# Mutating a minibinder against a NEAT domain

Target sequence: NPGEEQEEPATTPENPSEEAGESEEETPAAPQEDIVYEDGEYEVDYTVLHGTAEEKSIADNYFTKPSKVIVKDGNITVQTEYSSLITEFTVNGENPTIISNDGTKTVAEFQLASLNSITEAQIHVEIPAINYDHWYNVRFDFNTENLPVLEEKEPLADGTYTIDYKV

Starting binder sequence: MKKLTEEQVEEIIRLFNKATDKNDEEIGMELPPIMVRIRKTKSIEGLRKLRKIVRRYMKKVKPYSEDGTLFALFEFAKEILKESQ

Modelled complex:
């Protein structure tokens, strides 16, 4: 019957060869940890992950992508839009500023110290009409691969630079 | 177009809340929009969607629900839908 084919187990399988995530961190040289992005306003995609498992949360469907991210002098401000069925939302244990709520969508704003770290959050769904009241732990994973990186050249001791090098 | 009775809606809500109290967060996070629609419109279409999702969770969690609450919700929905055909 068709209704049963609509299965998501397409979670597929295999990835046994993917065992990523556990053996590979041995080569840490690849990522850059202290990335500073250029000032600007960006659209940054993200995934809402399960609070403890390394998989997407159903809550991801309630959050609009991409987010708006504003970088100014190294300060990172994120604005997220999500379904107003989420009645309360905290990020890193703090309440964000609610920018708007039209009864269908809520936009909230918060600060982050880094976009490159997983951000912990909690969402509250309370719907009196169906006697529903639950809190959920989630984690946000922002995809920064397309953000323009600000290169900082360490100044030489005297601040006078020769060009470099073609080397 | 047939609609659910108020008594049917109230029982669906009761069974839904029992299932979310006993089961993992995933079922509780996927169903609320559908439950709101069922509450507001008494929609048979909403009930079909509910049954389908609950059945999926029953298969994922166990071969058949051991706590009984998902099964109870599924069977109630199935019974109503059978009568409304």
């Amino acid at each position: 019957n068709p209704g049963e084919e609509q299965e998501e187990p397409a979670t597929t399988p295999e990835n046994p060869s993917e065992e990523a995530g556990e053996s590979e961190e041995e080569t840490p040289a690849a990522p850059q940890e202290d990335i500073v992005y250029e000032d600007g306003e960006y659209e940054v995609d993200y995934t809402v992950l399960h609070g403890t498992a390394e998989e997407k949360s159903i809550a991801d469907n309630y959050f609009t992508k991409p987010s708006k991210v504003i970088v100014k002098d190294g300060n990172i401000t994120v604005q997220t839009e999500y379904s107003s069925l989420i009645t309360e939302f905290t990020v890193n244990g703090e309440n964000p500023t609610i920018i708007s709520n039209d009864g269908t969508k809520t936009v909230a704003e918060f600060q982050l110290a880094s976009l490159n770290s997983i951000t912990e959050a909690q969402i509250h769904v309370e719907i009196p009409a169906i006697n529903y009241d639950h809190w959920y732990n989630v984690r946000f994973d922002f995809n920064t691969e397309n953000l323009p990186v600000l290169e900082e050249k360490e100044p030489l001791a005297d601040g006078t630079y020769t060009i470099d090098y073609k080397v | 177009m047939k609609k659910l009775t108020e008594e049917q809606v109230e029982e669906i809500i009761r069974l839904f809340n029992k299932a979310t109290d006993k089961n993992d967060e995933e079922i509780g996070m996927e169903l609320p929009p559908i439950m709101v629609r069922i509450r507001k419109t008494k929609s048979i279409e909403g009930l079909r969607k509910l049954r389908k999702i609950v059945r999926r969770y029953m298969k994922k969690v166990k071969p058949y629900s051991e706590d009984g609450t998902l099964f109870a919700l599924f069977e109630f929905a199935k019974e109503i839908l059978k009568e409304s055909q």

The target is a NEAT domain-containing protein from Bacillaceae. The first two helices of the 85-residue binder rest against target Ile58 and Ala59 and a stretch from Ile127 to Tyr136 rich in isoleucine and aromatic residues. Every structure and binding outcome here comes from computation, not experiment.

Each candidate is made from, and compared with, the best design so far. Mutated residues are always the binder's.

## Candidate 1: Met29 to Ile, Val36 to Arg

In helix 2, Met29 lies against target Ile58, Ala59 and Tyr136, and Val36 against target Ile127. What do isoleucine and arginine do here?

Result: The candidate is predicted to bind more weakly and is dropped. No reliable pose emerges. Branching near the backbone at 29 or charge beside a nonpolar partner at 36 could be responsible.

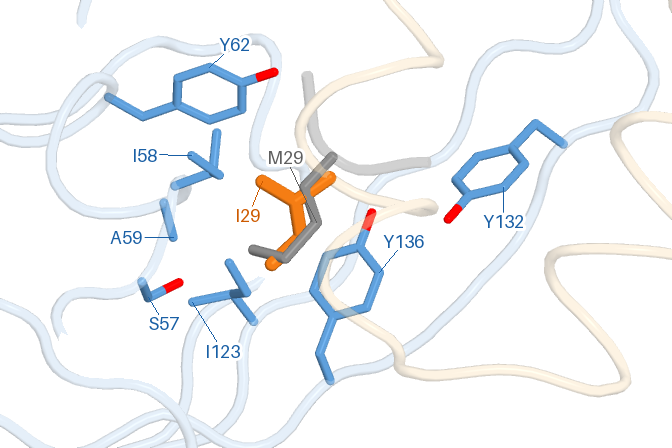
Met29 to Ile near target Ile58, Ala59 and Tyr136, with the old side chain gray, the new one orange and target residues blue. These views use one predicted model apiece and draw its polar contacts as dashes; the text goes by what most predictions agree on, which may be fewer bonds.

## Candidate 2: Glu25 to Lys

Glu25, in helix 2, rests on target Tyr136. Does reversing its charge matter?

Result: Predicted binding is essentially unchanged, so Glu25 stays. Lysine touches target His134 and Tyr136, and its backbone hydrogen-bonds to Tyr136. Charge seems unimportant here.

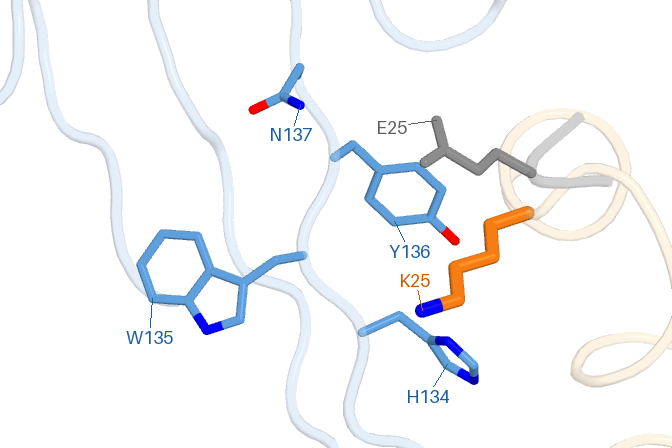
Glu25 to Lys beside target His134, Trp135 and Tyr136.

## Candidate 3: Phe16 to Ile, Pro33 to Trp

Phe16, in helix 1, meets target Tyr132, while Pro33, in helix 2, grazes target Tyr62 and Leu85. How does redistributing their bulk fare?

Result: The pair is computed to be unfavorable and is set aside. The binder cannot be placed with confidence, perhaps because aromatic packing is lost or tryptophan crowds the interface.

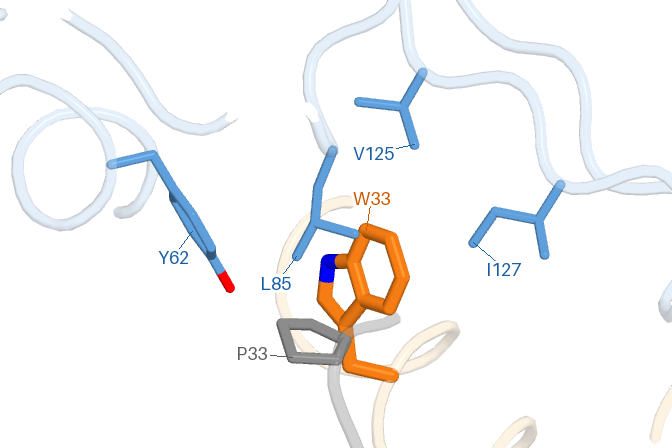
Pro33 to Trp near target Tyr62 and Leu85.

## Candidate 4: Asp21 to Glu, Met29 to Leu

Asp21, in helix 1, only brushes target His134. Met29 contacts target Ile58, Ala59 and Tyr136. What follows from these conservative swaps?

Result: This candidate is predicted to bind much more tightly and becomes the best design so far. Glu21 has no lasting contact. Leu29 keeps methionine's partners, adds target Ile123 and hydrogen-bonds through its backbone to target Tyr62. The pose shifts, and binder Glu26 gains hydrogen bonds to target Ser57 and the Ile58 backbone. Leucine's fit in this nonpolar pocket is the likelier cause, though the mutations come together.

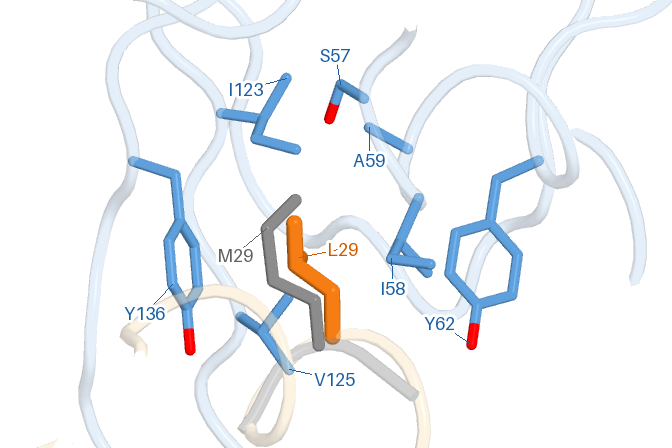
Met29 to Leu among target Ile58, Ala59, Tyr62, Ile123 and Tyr136.

## Candidate 5: Gly28 to Val, Met35 to Leu

In helix 2, the Gly28 backbone hydrogen-bonds to target Tyr132 and Tyr136, and Met35 leans on target Ile130. What happens with valine and leucine?

Result: Predicted binding is much weaker, and neither mutation is kept. Leu35 still meets Ile130, but Val28 trades its hydrogen bonds for packing against Tyr136. The binder shifts, and its Thr20, Glu26 and Arg39 lose contacts. A side chain at 28 may obstruct the close approach that glycine allows.

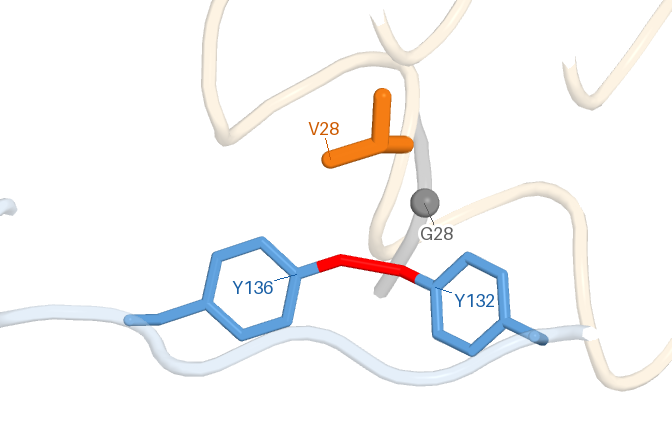
Gly28 to Val beside target Tyr132 and Tyr136.

## Candidate 6: Glu26 to Lys, Pro33 to Asp

Glu26, in helix 2, touches target His50 and hydrogen-bonds to target Ser57 and the Ile58 backbone. Pro33 now sits against target Leu85. How do the new charges fare?

Result: The combination is computed to be strongly unfavorable and is discarded. In a shifted pose, Lys26 forms a salt bridge with target Glu55, Asp33 scarcely reaches Leu85, and helix 1 gains hydrogen bonds. These gains apparently cannot replace glutamate's bonds and proline's nonpolar contact.

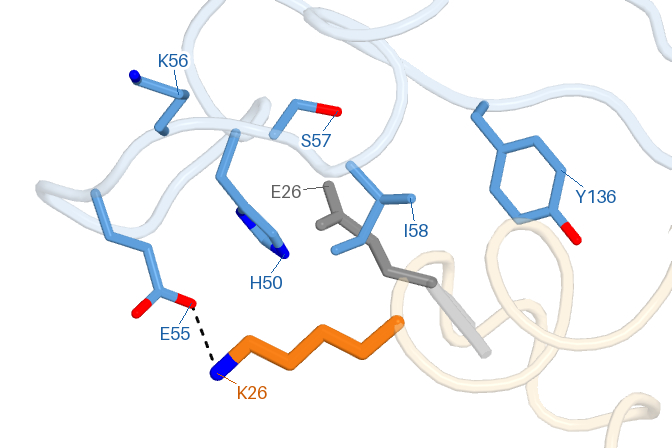
Glu26 to Lys near target His50, Glu55, Ser57 and Ile58.

## Candidate 7: Glu26 to Trp, Leu29 to Asp

Glu26 bonds to target Ser57 and Ile58, while Leu29 sits among target Ile58, Ala59, Ile123 and Tyr136. What if the first turns aromatic and the second acidic?

Result: The candidate is predicted to bind far more weakly and goes no further. It has no dependable pose. Tryptophan lacks glutamate's hydrogen-bond acceptors, and burying aspartate in a nonpolar pocket is probably costly.

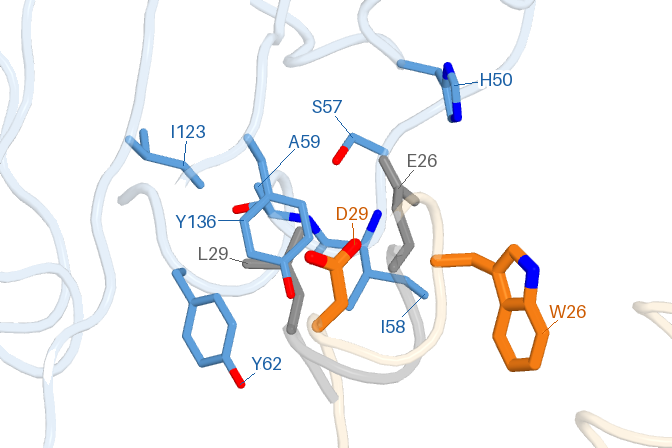
Leu29 to Asp and Glu26 to Trp, laid onto the earlier design's pose, near target Ser57, Ile58 and Tyr136.

## Candidate 8: Thr20 to Val, Val54 to Ala

Thr20, in helix 1, contacts target Tyr132. Val54, in helix 3, has no regular partner on the target. What is the effect of removing a hydroxyl and trimming a side chain?

Result: Computed binding stays about level, and the pair is not adopted. Val20 meets target Tyr132 and His134, while Ala54 stays clear. As the pose shifts, binder Pro33 gains target Tyr62 and binder Glu26 loses target His50 and Ser57, changes that may cancel.

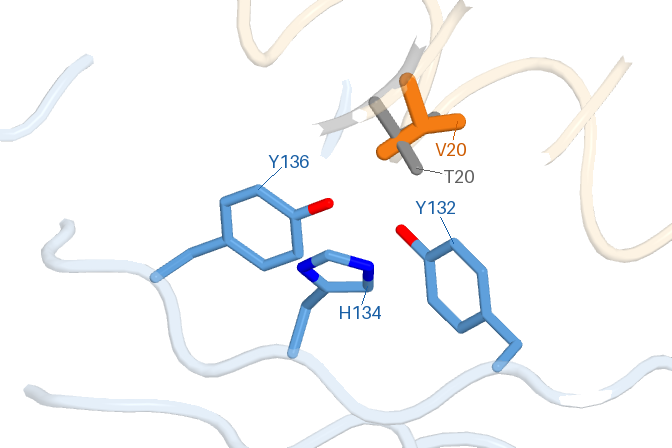
Thr20 to Val beside target Tyr132 and His134.

## Candidate 9: Leu29 to Met, Ser84 to Ala

Leu29 occupies the pocket between target Ile58 and Tyr136, while Ser84, in helix 4, makes no steady target contact. How does methionine fare on its return, alongside alanine?

Result: Much weaker binding is predicted, so Leu29 and Ser84 remain. The pose shifts, but Met29 retains leucine's partners and also presses on target Tyr62, so contacts do not explain the drop. With Ala84 off the interface, this and candidate 4 suggest a preference for leucine.

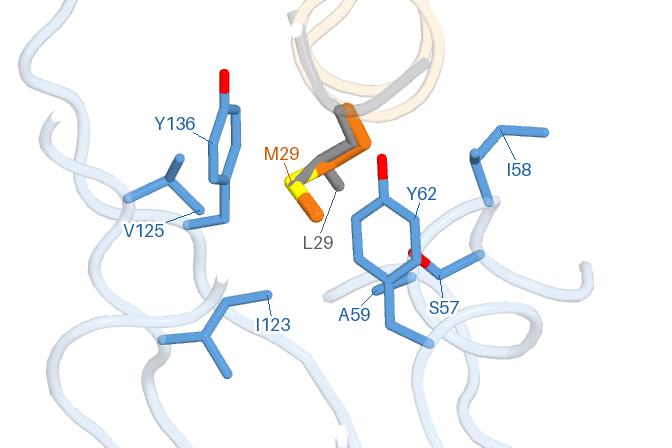
Leu29 to Met among target Ile58, Ala59, Tyr62, Ile123 and Tyr136.

## Candidate 10: Thr20 to Val, Pro32 to Ile

Thr20 and helix 2's Pro32 both rest on target Tyr132. What do two branched, nonpolar side chains do there?

Result: The pair is predicted to bind more tightly and is carried forward. Both keep Tyr132, and Ile32 extends to target Val125 and Ile127. The pose shifts: binder Leu29 gains packing with target Tyr62, while binder Gly28 loses its hydrogen bonds and Met35 leaves target Ile130. Since Val20 brings no gain in candidate 8, isoleucine's wider nonpolar coverage is the more plausible cause.

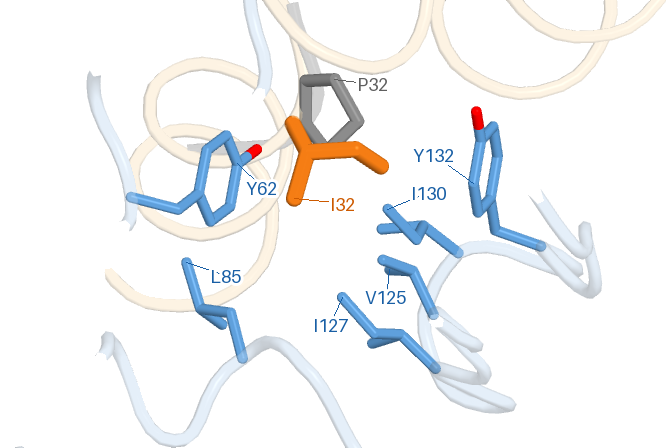
Pro32 to Ile near target Val125, Ile127 and Tyr132, with the old binder laid onto the new pose.

## Candidate 11: Thr41 to Gly

Thr41, in helix 2, has no consistent target contact. Does removing its side chain matter?

Result: The mutation is computed to be neutral and is not kept. Gly41 is also out of contact, and binder Val36 loses target Ile127 at no evident cost.

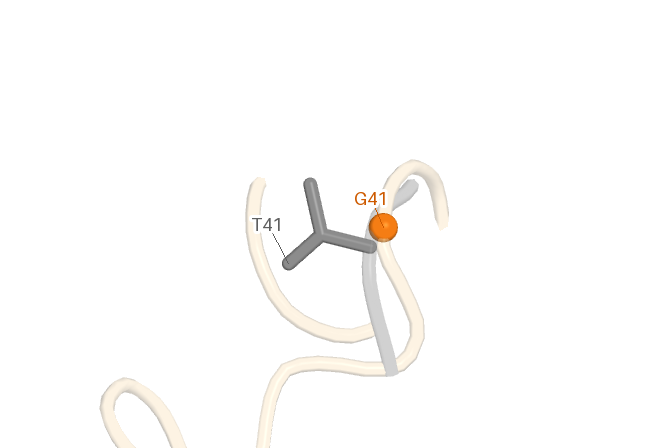
Thr41 to Gly, with no target residue close enough to draw.

## Candidate 12: Lys59 to Val

Lys59, in helix 3, does not steadily touch the target. What happens without its charge?

Result: Predicted binding hardly moves, and Lys59 stays. Valine finds no stable partner either, which probably explains the indifference.

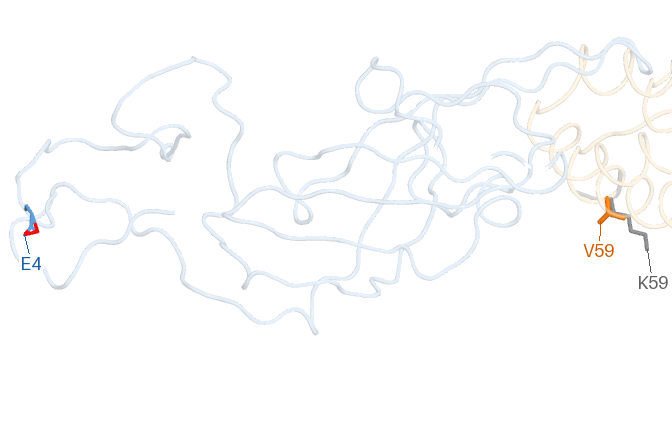
Lys59 to Val, with target Glu4 drawn.

## Candidate 13: Glu26 to Gly, Leu29 to Val

Glu26 contacts target His50, Ser57 and Ile58, and Leu29 meets target Ile58, Ala59, Tyr62 and Tyr136. How do smaller residues compare?

Result: They are computed to be highly unfavorable together and are dropped. Gly26 merely skims Ile58, and Val29 retains only Ile58 and Tyr62. Binder Glu25 also loses its backbone bond to Tyr136. Missing hydrogen bonds and an underfilled pocket may both contribute.

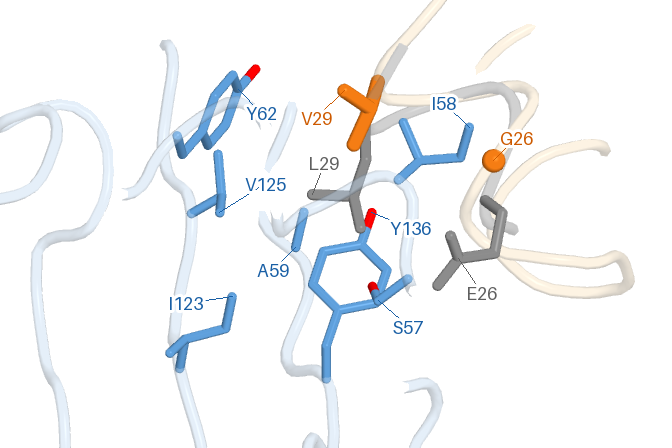
Leu29 to Val and Glu26 to Gly near target Ser57, Ile58, Tyr62 and Tyr136.

## Candidate 14: Ile13 to Arg, Leu29 to Phe

Ile13, in helix 1, lies on target Ile130, while Leu29 packs in its pocket and bonds through its backbone to target Tyr62. What do larger residues bring?

Result: The candidate is predicted to bind much more weakly and is not retained. Arg13 reaches target Ile130 and Asn131. Phe29 gains target Ile123 but loses Tyr62, and in the shifted pose binder Glu25 loses its bond to target Tyr136. The ring may fit poorly, though arginine could share the blame.

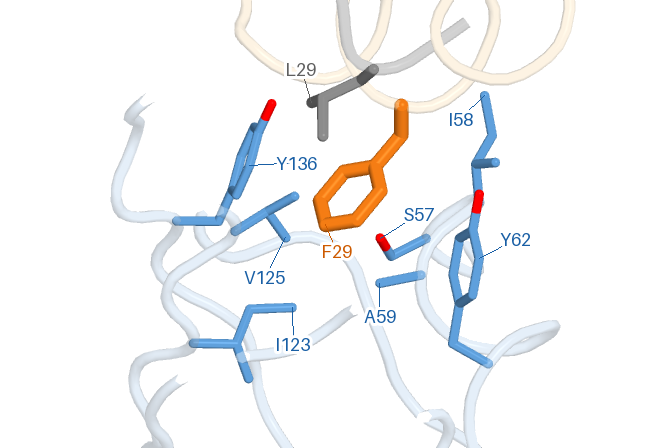
Leu29 to Phe among target Ile58, Ala59, Tyr62, Ile123 and Tyr136.

## Candidate 15: Leu29 to Trp, Lys60 to Gln

Leu29 touches target Ile58, Ala59, Tyr62 and Tyr136. Lys60, in helix 3, has no lasting contact. What happens with tryptophan and glutamine?

Result: Weaker binding is predicted, and both are left behind. Gln60 stays clear, while Trp29 adds target Ile86, Ile123 and Val125. However, binder Glu25 loses its bond to Tyr136, Glu26 its packing with Ile58, and Ile32 its contact with Val125. The large ring seems to gain at its neighbors' expense.

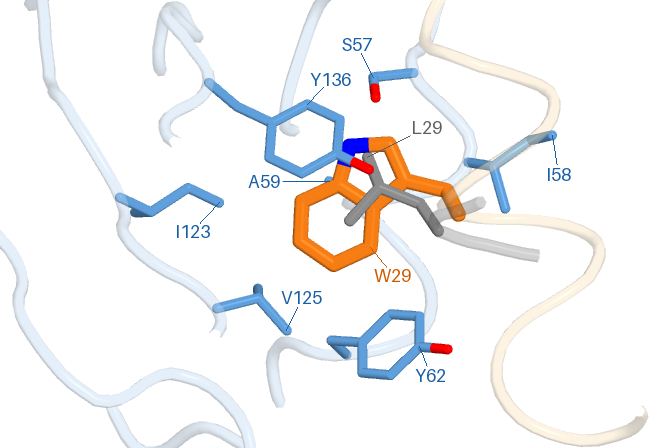
Leu29 to Trp among target Ile58, Tyr62, Ile123, Val125 and Tyr136.

## Candidate 16: Tyr57 to Trp

Binder Tyr57, in helix 3, just grazes target Ile58. What does a larger ring do?

Result: This mutation is computed to be favorable and joins the best design so far. Trp57 settles against Ile58, probably because its broader ring covers nonpolar surface that tyrosine hardly reaches.

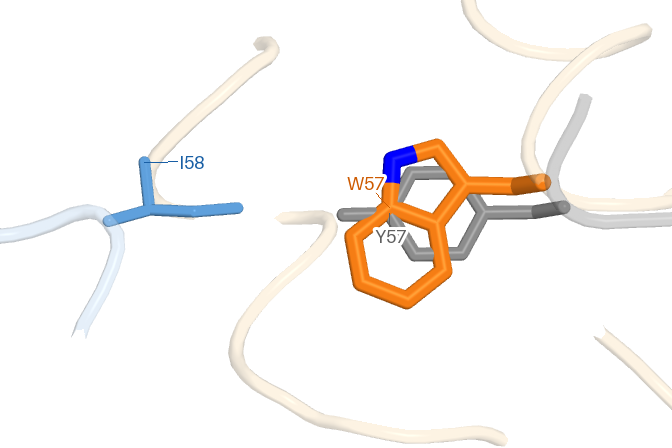
Tyr57 to Trp beside target Ile58.

## Candidate 17: Glu26 to Arg, Ile32 to Arg

Glu26 hydrogen-bonds to target Ser57 and Ile58, and Ile32 covers target Val125, Ile127 and Tyr132. How does arginine fare at both positions?

Result: The candidate is predicted to bind far more weakly and is discarded. No trustworthy pose is found. Arginine cannot accept glutamate's hydrogen bonds, and its charge likely suits the nonpolar patch at 32 poorly.

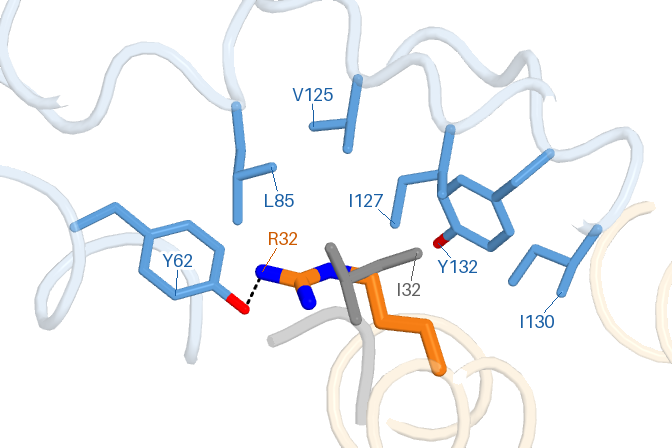
Ile32 to Arg near target Val125, Ile127 and Tyr132.

## Candidate 18: Glu21 to Asp, Glu25 to Arg

Glu21 has no steady contact, while Glu25 rests on target Tyr136 and bonds to it through the backbone. What changes with aspartate and arginine?

Result: Computed binding is much the same, so neither is adopted. Asp21 brushes target His134. Arg25 keeps Tyr136 and adds hydrogen bonds to His134 and the target Trp135 backbone. These may be too exposed to water to help.

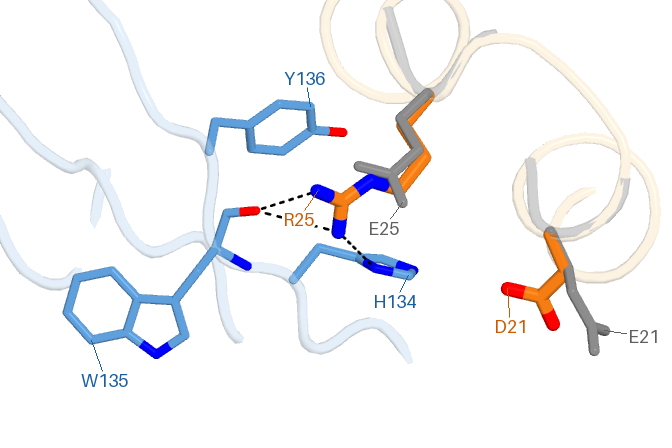
Glu25 to Arg and Glu21 to Asp near target His134, Trp135 and Tyr136.

## The final design

Candidate 16 is the best overall, carrying Thr20 to Val, Asp21 to Glu, Met29 to Leu, Pro32 to Ile and Tyr57 to Trp. It is predicted to bind much more tightly than the start, with a confidently modelled interface.

Final binder sequence: MKKLTEEQVEEIIRLFNKAVEKNDEEIGLELIPIMVRIRKTKSIEGLRKLRKIVRRWMKKVKPYSEDGTLFALFEFAKEILKESQ

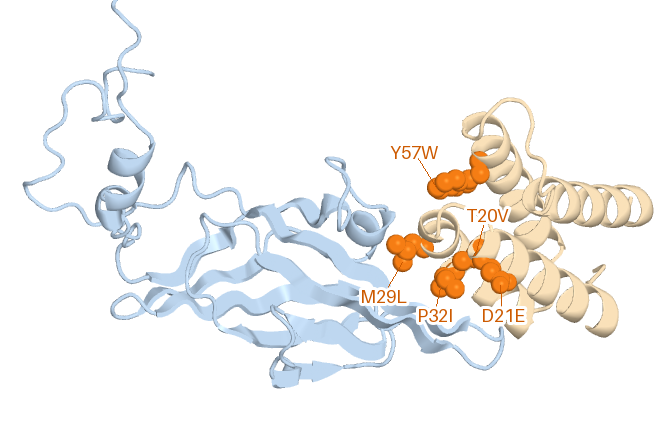
The final complex, with the target pale blue, the binder pale orange and side chains that differ from the start as orange spheres.

## What this target wants from a binder

The predictions favor a nonpolar helix 2 face. Leucine at binder position 29 suits the pocket of target Ile58, Ala59, Tyr62 and Tyr136, and isoleucine at 32 covers target Val125, Ile127 and Tyr132. Alongside them, glutamate at 26 hydrogen-bonds to target Ser57 and the Ile58 backbone, and tryptophan at 57 covers Ile58. Binder Ile13, Phe16, Asn17, Val20, Val36 and Arg39 support the interface along target Ile127 to Tyr132, while position 25 tolerates either charge.

The predictions argue against replacing Glu26 or Leu29, adding bulk at Gly28, and placing charge on the nonpolar contacts at 29, 32, 33 or 36. These cautions are inferences from paired mutations. Extra contacts alone do not ensure tighter predicted binding: shape and the preservation of neighboring interactions appear to matter more.